# Mutations in a minibinder against Frateuria Blc

The target was Blc, an outer membrane lipoprotein from Frateuria. The site consisted mostly of loops, with a few strand residues, and mixed aromatic and aliphatic side chains with several arginines.

Target sequence: MRQHTGRRPPQRPSSTGNLGSRGVEAVPWLDLDRFLGRWHGVAWLPLPFQRRCAGELTLEYASRDDGLIAVHSACRAGDGSMSEVHGVMRQPERLREPAKLQLRFAPAWLERLRFVWNEHWVIGLDRDYRWAVIGEPQRRYLWILGRDARMDYHLFEELKGIARRMGYDLAPLLLSRQRVD

Starting sequence of the 66-residue binder: SEEEEREFVAFVLREALRAVRKKIKAGTFTKDHRKAMKEALKAAYKIFPDITEPFIKAYKEALKKL

The predicted pose of the binder on its target:
């Protein structure tokens, strides 16, 4: 009797292998240096303190000398005011799970909570790093990111599909005023 | 704005409590973590006692599982 040697291939970014609500899955590979820099939010499920963001949402990632990643997020609220936060990001399992990043936003007076990390998984990623989809296992937060603030409509629909197939409810998704054509 | 700050504090405390519960279940909740939570809840209570009180109660409940 021959051993069954068939295994389903690992999930790949934007692959057709994701079926239904199988849970949130990070992409299997990430070149962090190519991921750094500025990203524009095309659409998002906001963190509670960013619910007022109406547009001009950005996420900027930069390497730090201590091996962590500096994160700066800013947005324009509906009243025209700017909101911004600073954070720190890490790759806790760089070799095994490079796309399962962790992010911490905390004010200086709460710095003692350094052990608290929010999951920040790259769940969809362009081959040329022109777009990304960020989520986390509890499906509470999501960002659809582009290097350009405007995104092709058909691409945007495809990226929403990535999140939906992982069980996200996109009914509350906020759309940037500077979104798709 | 004060509303944004209150929501930010609530978010941070909620995520901290979730992390504490996970660490208690896994057996990785240390004395340093416990000290950090006590200090963080004290600081938050001094600024926003009304939003912090429920988290203090939930934290004390979580500690019963140690």
């Amino acid at each position: 009797m021959r051993q069954h040697t068939g295994r389903r291939p690992p999930q790949r970014p934007s692959s057709t292998g994701n079926l239904g609500s199988r849970g949130v899955e990070a992409v299997p590979w990430l070149d962090l240096d190519r991921f750094l820099g500025r990203w524009h939010g095309v659409a998002w499920l906001p963190l509670p303190f960013q619910r007022r963001c109406a547009g001009e949402l950005t996420l900027e990632y930069a390497s730090r000398d201590d091996g962590l990643i500096a994160v700066h997020s800013a947005c324009r609220a509906g009243d025209g005011s700017m909101s911004e936060v600073h954070g720190v990001m890490r790759q806790p399992e760089r070799l095994r799970e490079p796309a399962k990043l962790q992010l911490r936003f905390a004010p200086a007076w709460l710095e003692r909570l350094r052990f608290v990390w929010n999951e920040h998984w790259v769940i969809g990623l362009d081959r040329d790093y022109r777009w990304a989809v960020i989520g986390e296992p509890q499906r509470r937060y999501l960002w659809i990111l582009g290097r350009d603030a405007r995104m092709d409509y058909h691409l945007f629909e495809e990226l929403k599909g990535i999140a939906r197939r992982m069980g996200y409810d996109l009914a509350p998704l906020l759309l940037s005023r500077q979104r798709v054509d | 704005s004060e509303e944004e700050e209150r929501e930010f504090v609530a978010f941070v405390l909620r995520e901290a409590l979730r992390a504490v519960r996970k660490k208690i279940k896994a057996g990785t909740f240390t004395k340093d973590h416990r000290k950090a939570m006590k200090e963080a809840l004290k600081a938050a209570y001094k600024i926003f006692p009304d939003i912090t009180e429920p988290f203090i109660k939930a934290y004390k409940e979580a500690l019963k599982k140690l």

All structures and binding outcomes described here were predicted by computation, and none came from an experiment. Each mutant was made from, and compared with, the best design so far, called the reference.

## E to L at position 4, A to Y at position 36

The calculation was indifferent to L4 with Y36, so the starting design remained the reference. On helix 1, leucine exchanged a salt bridge to target R52 for glancing contacts. On helix 2, tyrosine lay against target R112 and F115, as alanine had, and its extra bulk found no new partner.

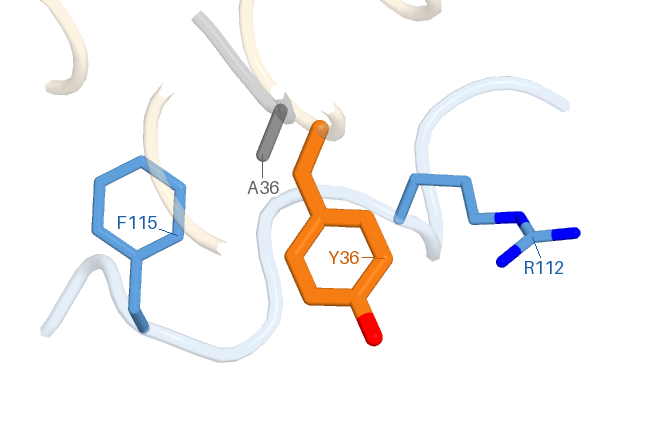
A to Y at position 36 beside target R112 and F115, with the old side chain gray, the new one orange and target residues blue. Dashes in these pictures mark polar contacts in a single prediction; a bond that most other predictions lack is treated as absent in the text.

## H to N at position 33, A to L at position 36

Together, N33 and L36 were expected to enhance affinity, and both were carried forward. These helix 2 positions kept their partners: target F115 for both, and R112 for position 36. Leucine may have filled the space better than alanine, but neither mutation was tried alone.

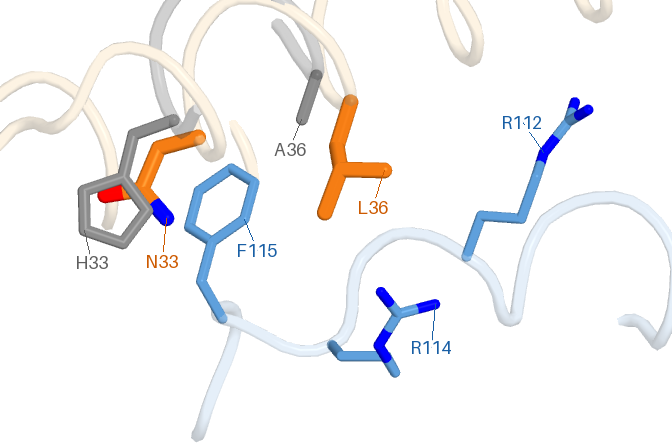
A to L at position 36 and H to N at position 33, near target R112, R114 and F115.

## E to M at position 7, A to F at position 40

The calculation strongly disfavored M7 with F40, and the pair was dropped. In the reference, binder E7 rested on target F49, and binder A40 on target L113. The mutant could not be placed reliably, so crowding by the much larger phenylalanine was only a possible explanation.

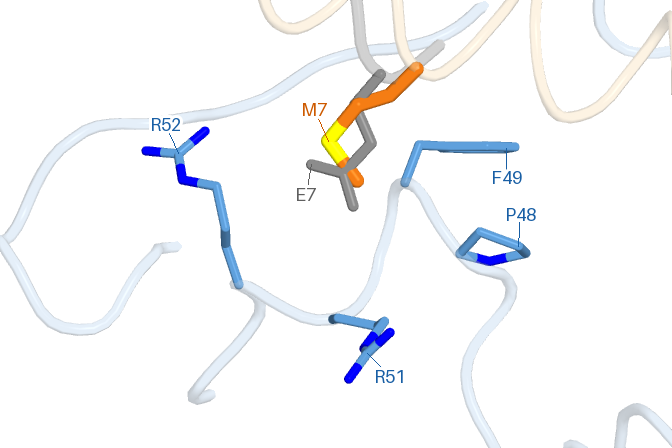
E to M at position 7, with target P48, F49, R51 and R52.

## E to K at position 5, E to K at position 39

These two charge reversals were expected to reduce affinity and were not kept. Position 5 lost its faint contact with target W109. Binder K39 lay against target R112, bringing two positive charges together. Repulsion may have outweighed new packing elsewhere on target L113 and R114.

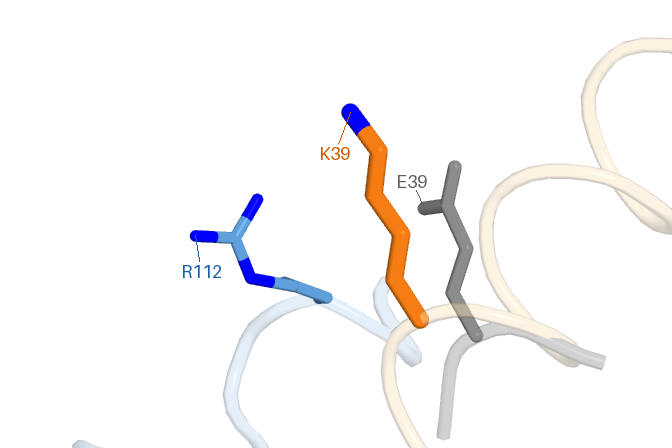
E to K at position 39, beside target R112.

## F to L at position 11, E to I at position 15

A large reduction in affinity was predicted for L11 with I15, leaving the reference in place. Binder F11 had covered target L47, P48 and F49, while binder E15 had formed a hydrogen bond to target N118 and a salt bridge to R140. The mutant had no dependable binding position, plausibly because helix 1 lost an aromatic ring and a polar anchor at once.

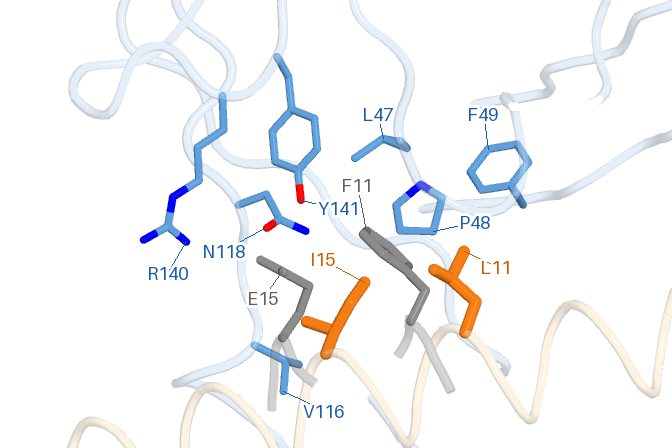
E to I at position 15 and F to L at position 11, with target L47, P48, F49, N118 and R140.

## F to L at position 8, K to H at position 23

The mutant carrying L8 and H23 was favored by the calculation and became the reference. Leucine retained all of phenylalanine's target partners (F49, V85, F105, A106 and P107), whereas histidine only grazed target F115, where lysine had packed.

Elsewhere, binder E5 gained a hydrogen bond to target W109, and binder V9 and F29 reached target L110 and F115, respectively. The smaller residue at position 8 may have let helix 1 settle better, although H23 could also have contributed.

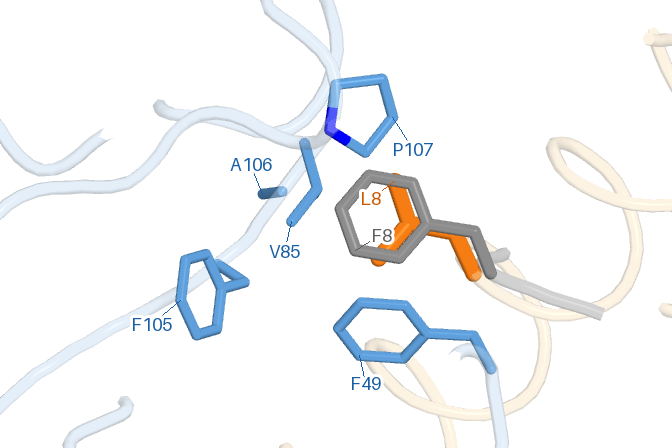
F to L at position 8, among target F49, V85, F105, A106 and P107.

## E to Q at position 15, M to R at position 37

Q15 and R37 were expected to reduce affinity sharply and were discarded. Neutral glutamine still touched target N118 but lost both that hydrogen bond and the salt bridge to target R140. Binder R37 contacted target L113 as well as F115, while binder F29 and N33 lost their hold on F115. Either the missing charge or the disturbed packing could have been responsible.

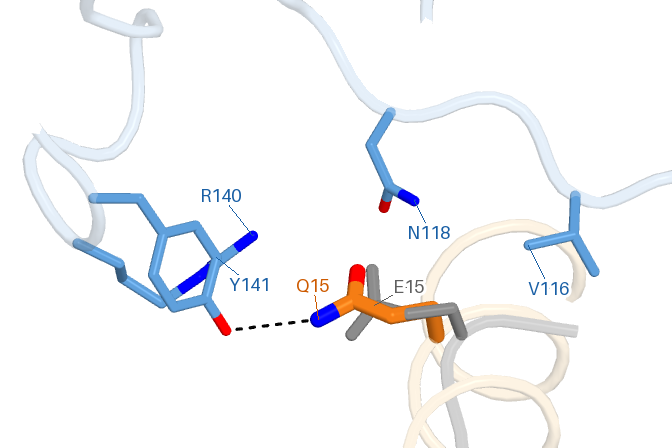
E to Q at position 15, near target V116, N118, R140 and Y141.

## E to L at position 7, L to P at position 8

L7 with P8 was heavily disfavored by the calculation, and the reference stood. Position 7 stayed on target F49 but gave up salt bridges to target R51 and R52. Proline lost contact with target F105, A106 and P107 and, lacking a backbone amide hydrogen, may also have distorted helix 1.

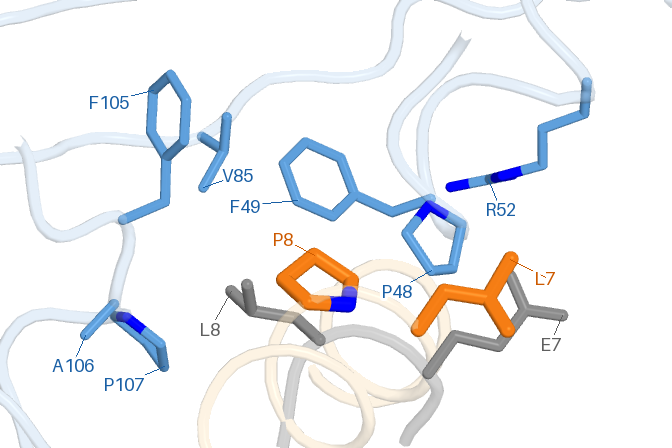
L to P at position 8 and E to L at position 7, with target F49, R52, V85 and F105.

## E to H at position 4, L to W at position 8

Predicted affinity fell steeply with H4 and W8, so neither was retained. Histidine replaced slight contacts with packing against target S83 and a hydrogen bond to the backbone of target E84. However, position 8 lost target F105, and binder E5 lost its bond to target W109. Tryptophan was perhaps too bulky for this patch.

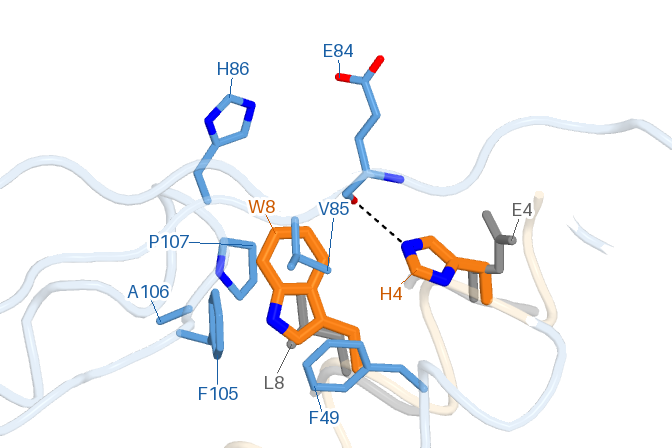
L to W at position 8 and E to H at position 4, near target F49, E84, V85 and F105.

## E to T at position 4, L to E at position 36

T4 with E36 was neither favored nor disfavored by the calculation, and the reference was unchanged. Position 4 remained marginal. E36 traded packing against target R112 for a hydrogen bond to the backbone of target R114, while binder E39 lost its salt bridge to R112. Gains and losses may have cancelled.

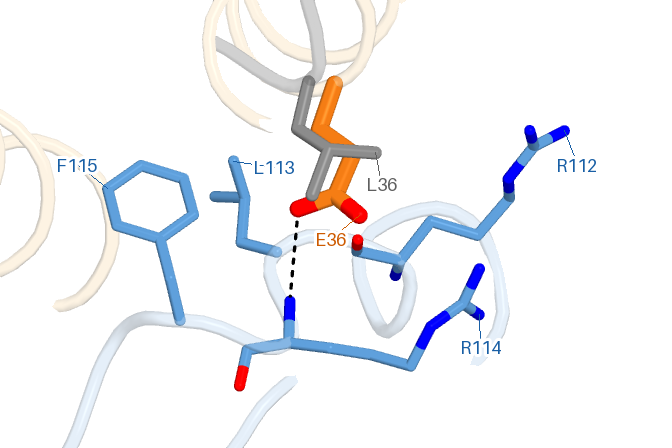
L to E at position 36, beside target R112, L113, R114 and F115.

## D to E at position 32, A to E at position 43

The glutamates at positions 32 and 43 were expected to enhance affinity, and this mutant became the reference. Binder E43 preserved alanine's contact with target W109 and added a salt bridge to target R112, against which binder E39 and A40 now also packed. Position 32, previously without a steady partner, only brushed target R114. Charge pairing with R112 seemed the likelier cause, though it was not isolated.

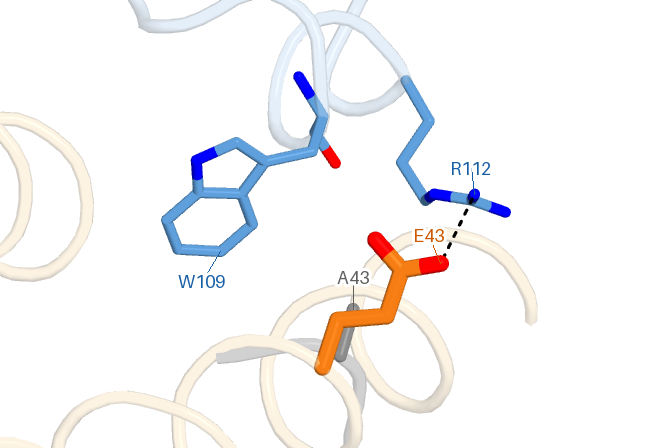
A to E at position 43, with target W109 and R112.

## R to K at position 18, F to M at position 29

Expected affinity hardly moved with K18 and M29, which were not adopted. Lysine, like arginine, left a positive charge near target R140. In the binder's loop, methionine lost phenylalanine's contact with target F115, but binder L36 regained that ring, possibly compensating.

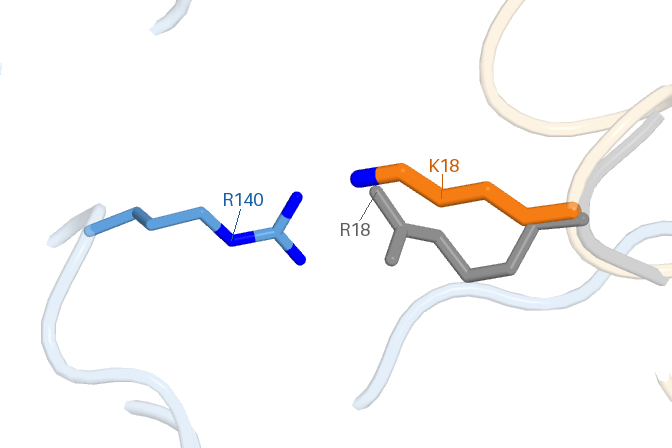
R to K at position 18, near target R140.

## L to F at position 8, V to L at position 9

Restoring F8 alongside L9 was strongly disfavored by the calculation, so the reference kept L8 and V9. Position 8 touched the same target residues, but position 9 lost target L110 and held only W109. The hydrogen bond from binder E5 to W109 also disappeared. Enlarging two neighboring side chains may have shifted helix 1 against this target loop.

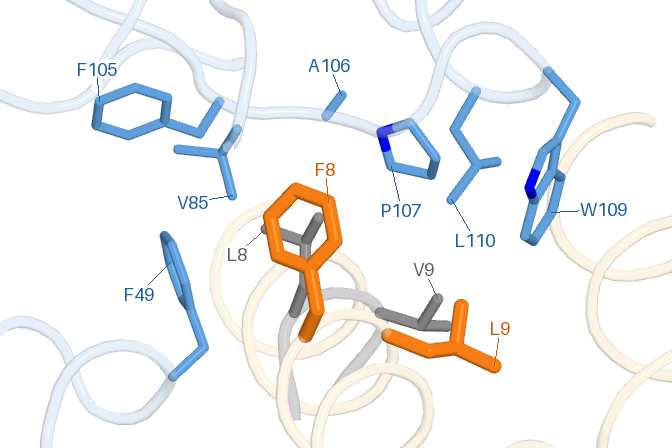
L to F at position 8 and V to L at position 9, with target F49, F105, W109 and L110.

## F to W at position 11, E to N at position 43

W11 with N43 left predicted affinity about level and was not carried forward. Tryptophan kept target L47, P48 and F49, reached F105 and N118, and formed a hydrogen bond to target Y141. Asparagine stayed on target W109 but lost the salt bridge to R112. A gain on one helix may have offset a loss on the other.

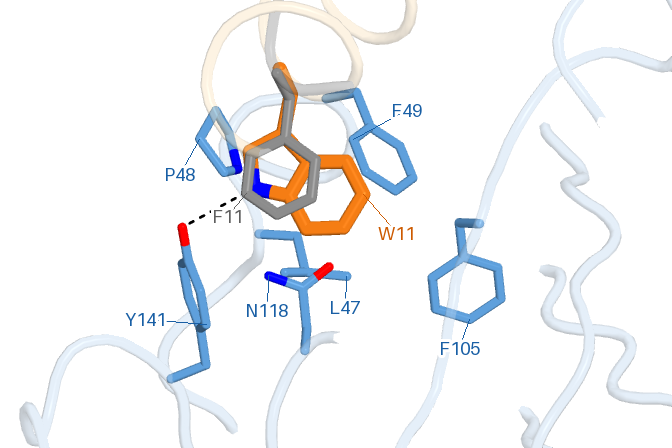
F to W at position 11, among target L47, P48, F49, F105, N118 and Y141.

## F to Y at position 11, I to K at position 47

The calculation showed no clear preference for Y11 with K47, and the reference was retained. Tyrosine preserved phenylalanine's packing and added a hydrogen bond to target N118, although binder L8 lost target F105 and A106. Binder K47 lay against target W109 as isoleucine had, presumably through the nonpolar part of its side chain.

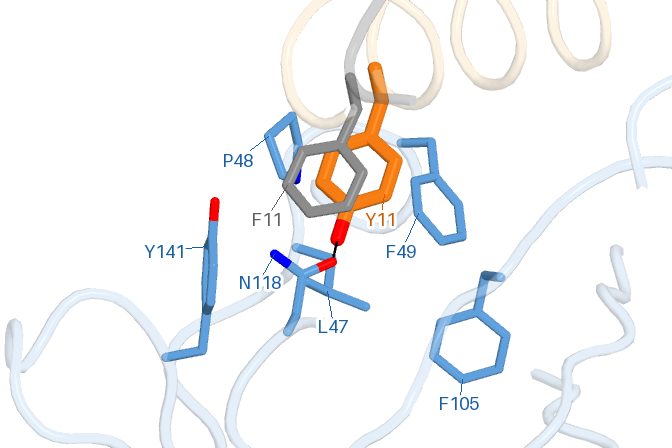
F to Y at position 11, among target L47, P48, F49, F105, N118 and Y141.

## The final design

The best design carried L8, H23, E32, N33, L36 and E43. The calculation favored it greatly over the start, and its interface was predicted with confidence.

Final sequence: SEEEERELVAFVLREALRAVRKHIKAGTFTKENRKLMKEALKEAYKIFPDITEPFIKAYKEALKKL

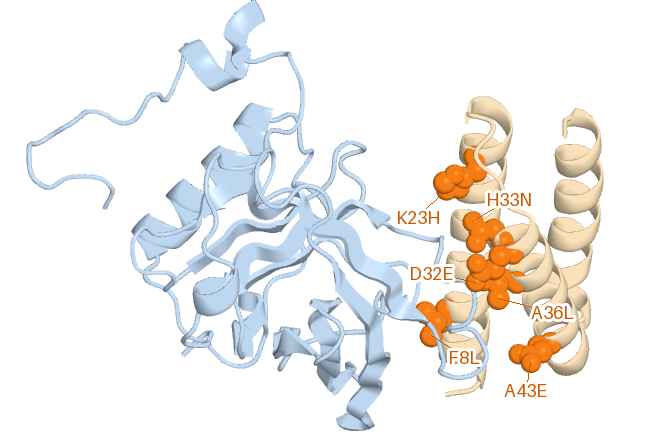
The whole final complex, with the target pale blue, the binder pale orange and side chains that differ from the start as orange spheres.

## What this target wanted from a binder

On helix 1, the predictions favored moderately sized nonpolar residues: L8 against target F49, V85 and F105 to P107, and V9 against target W109 and L110. Favored designs also kept an aromatic ring at position 11 over target L47 to F49, with tryptophan and tyrosine tolerated in the pairs tried. Glutamates flanked this packing, with E7 facing target R51 and R52, and E15 facing target N118 and R140.

On helix 2, the predictions favored N33 and M37 around target F115, a small A40 against target L113, and acidic E39 and E43 beside target R112. Positions 4 and 36 appeared to accept varied side chains.

Because mutations came in pairs, individual liabilities remained inferences. The predictions argued against proline or large aromatics at position 8, added bulk at positions 9 and 40, positive charge at positions 37 and 39, and removing the ring at position 11 or the acids at positions 7 and 15.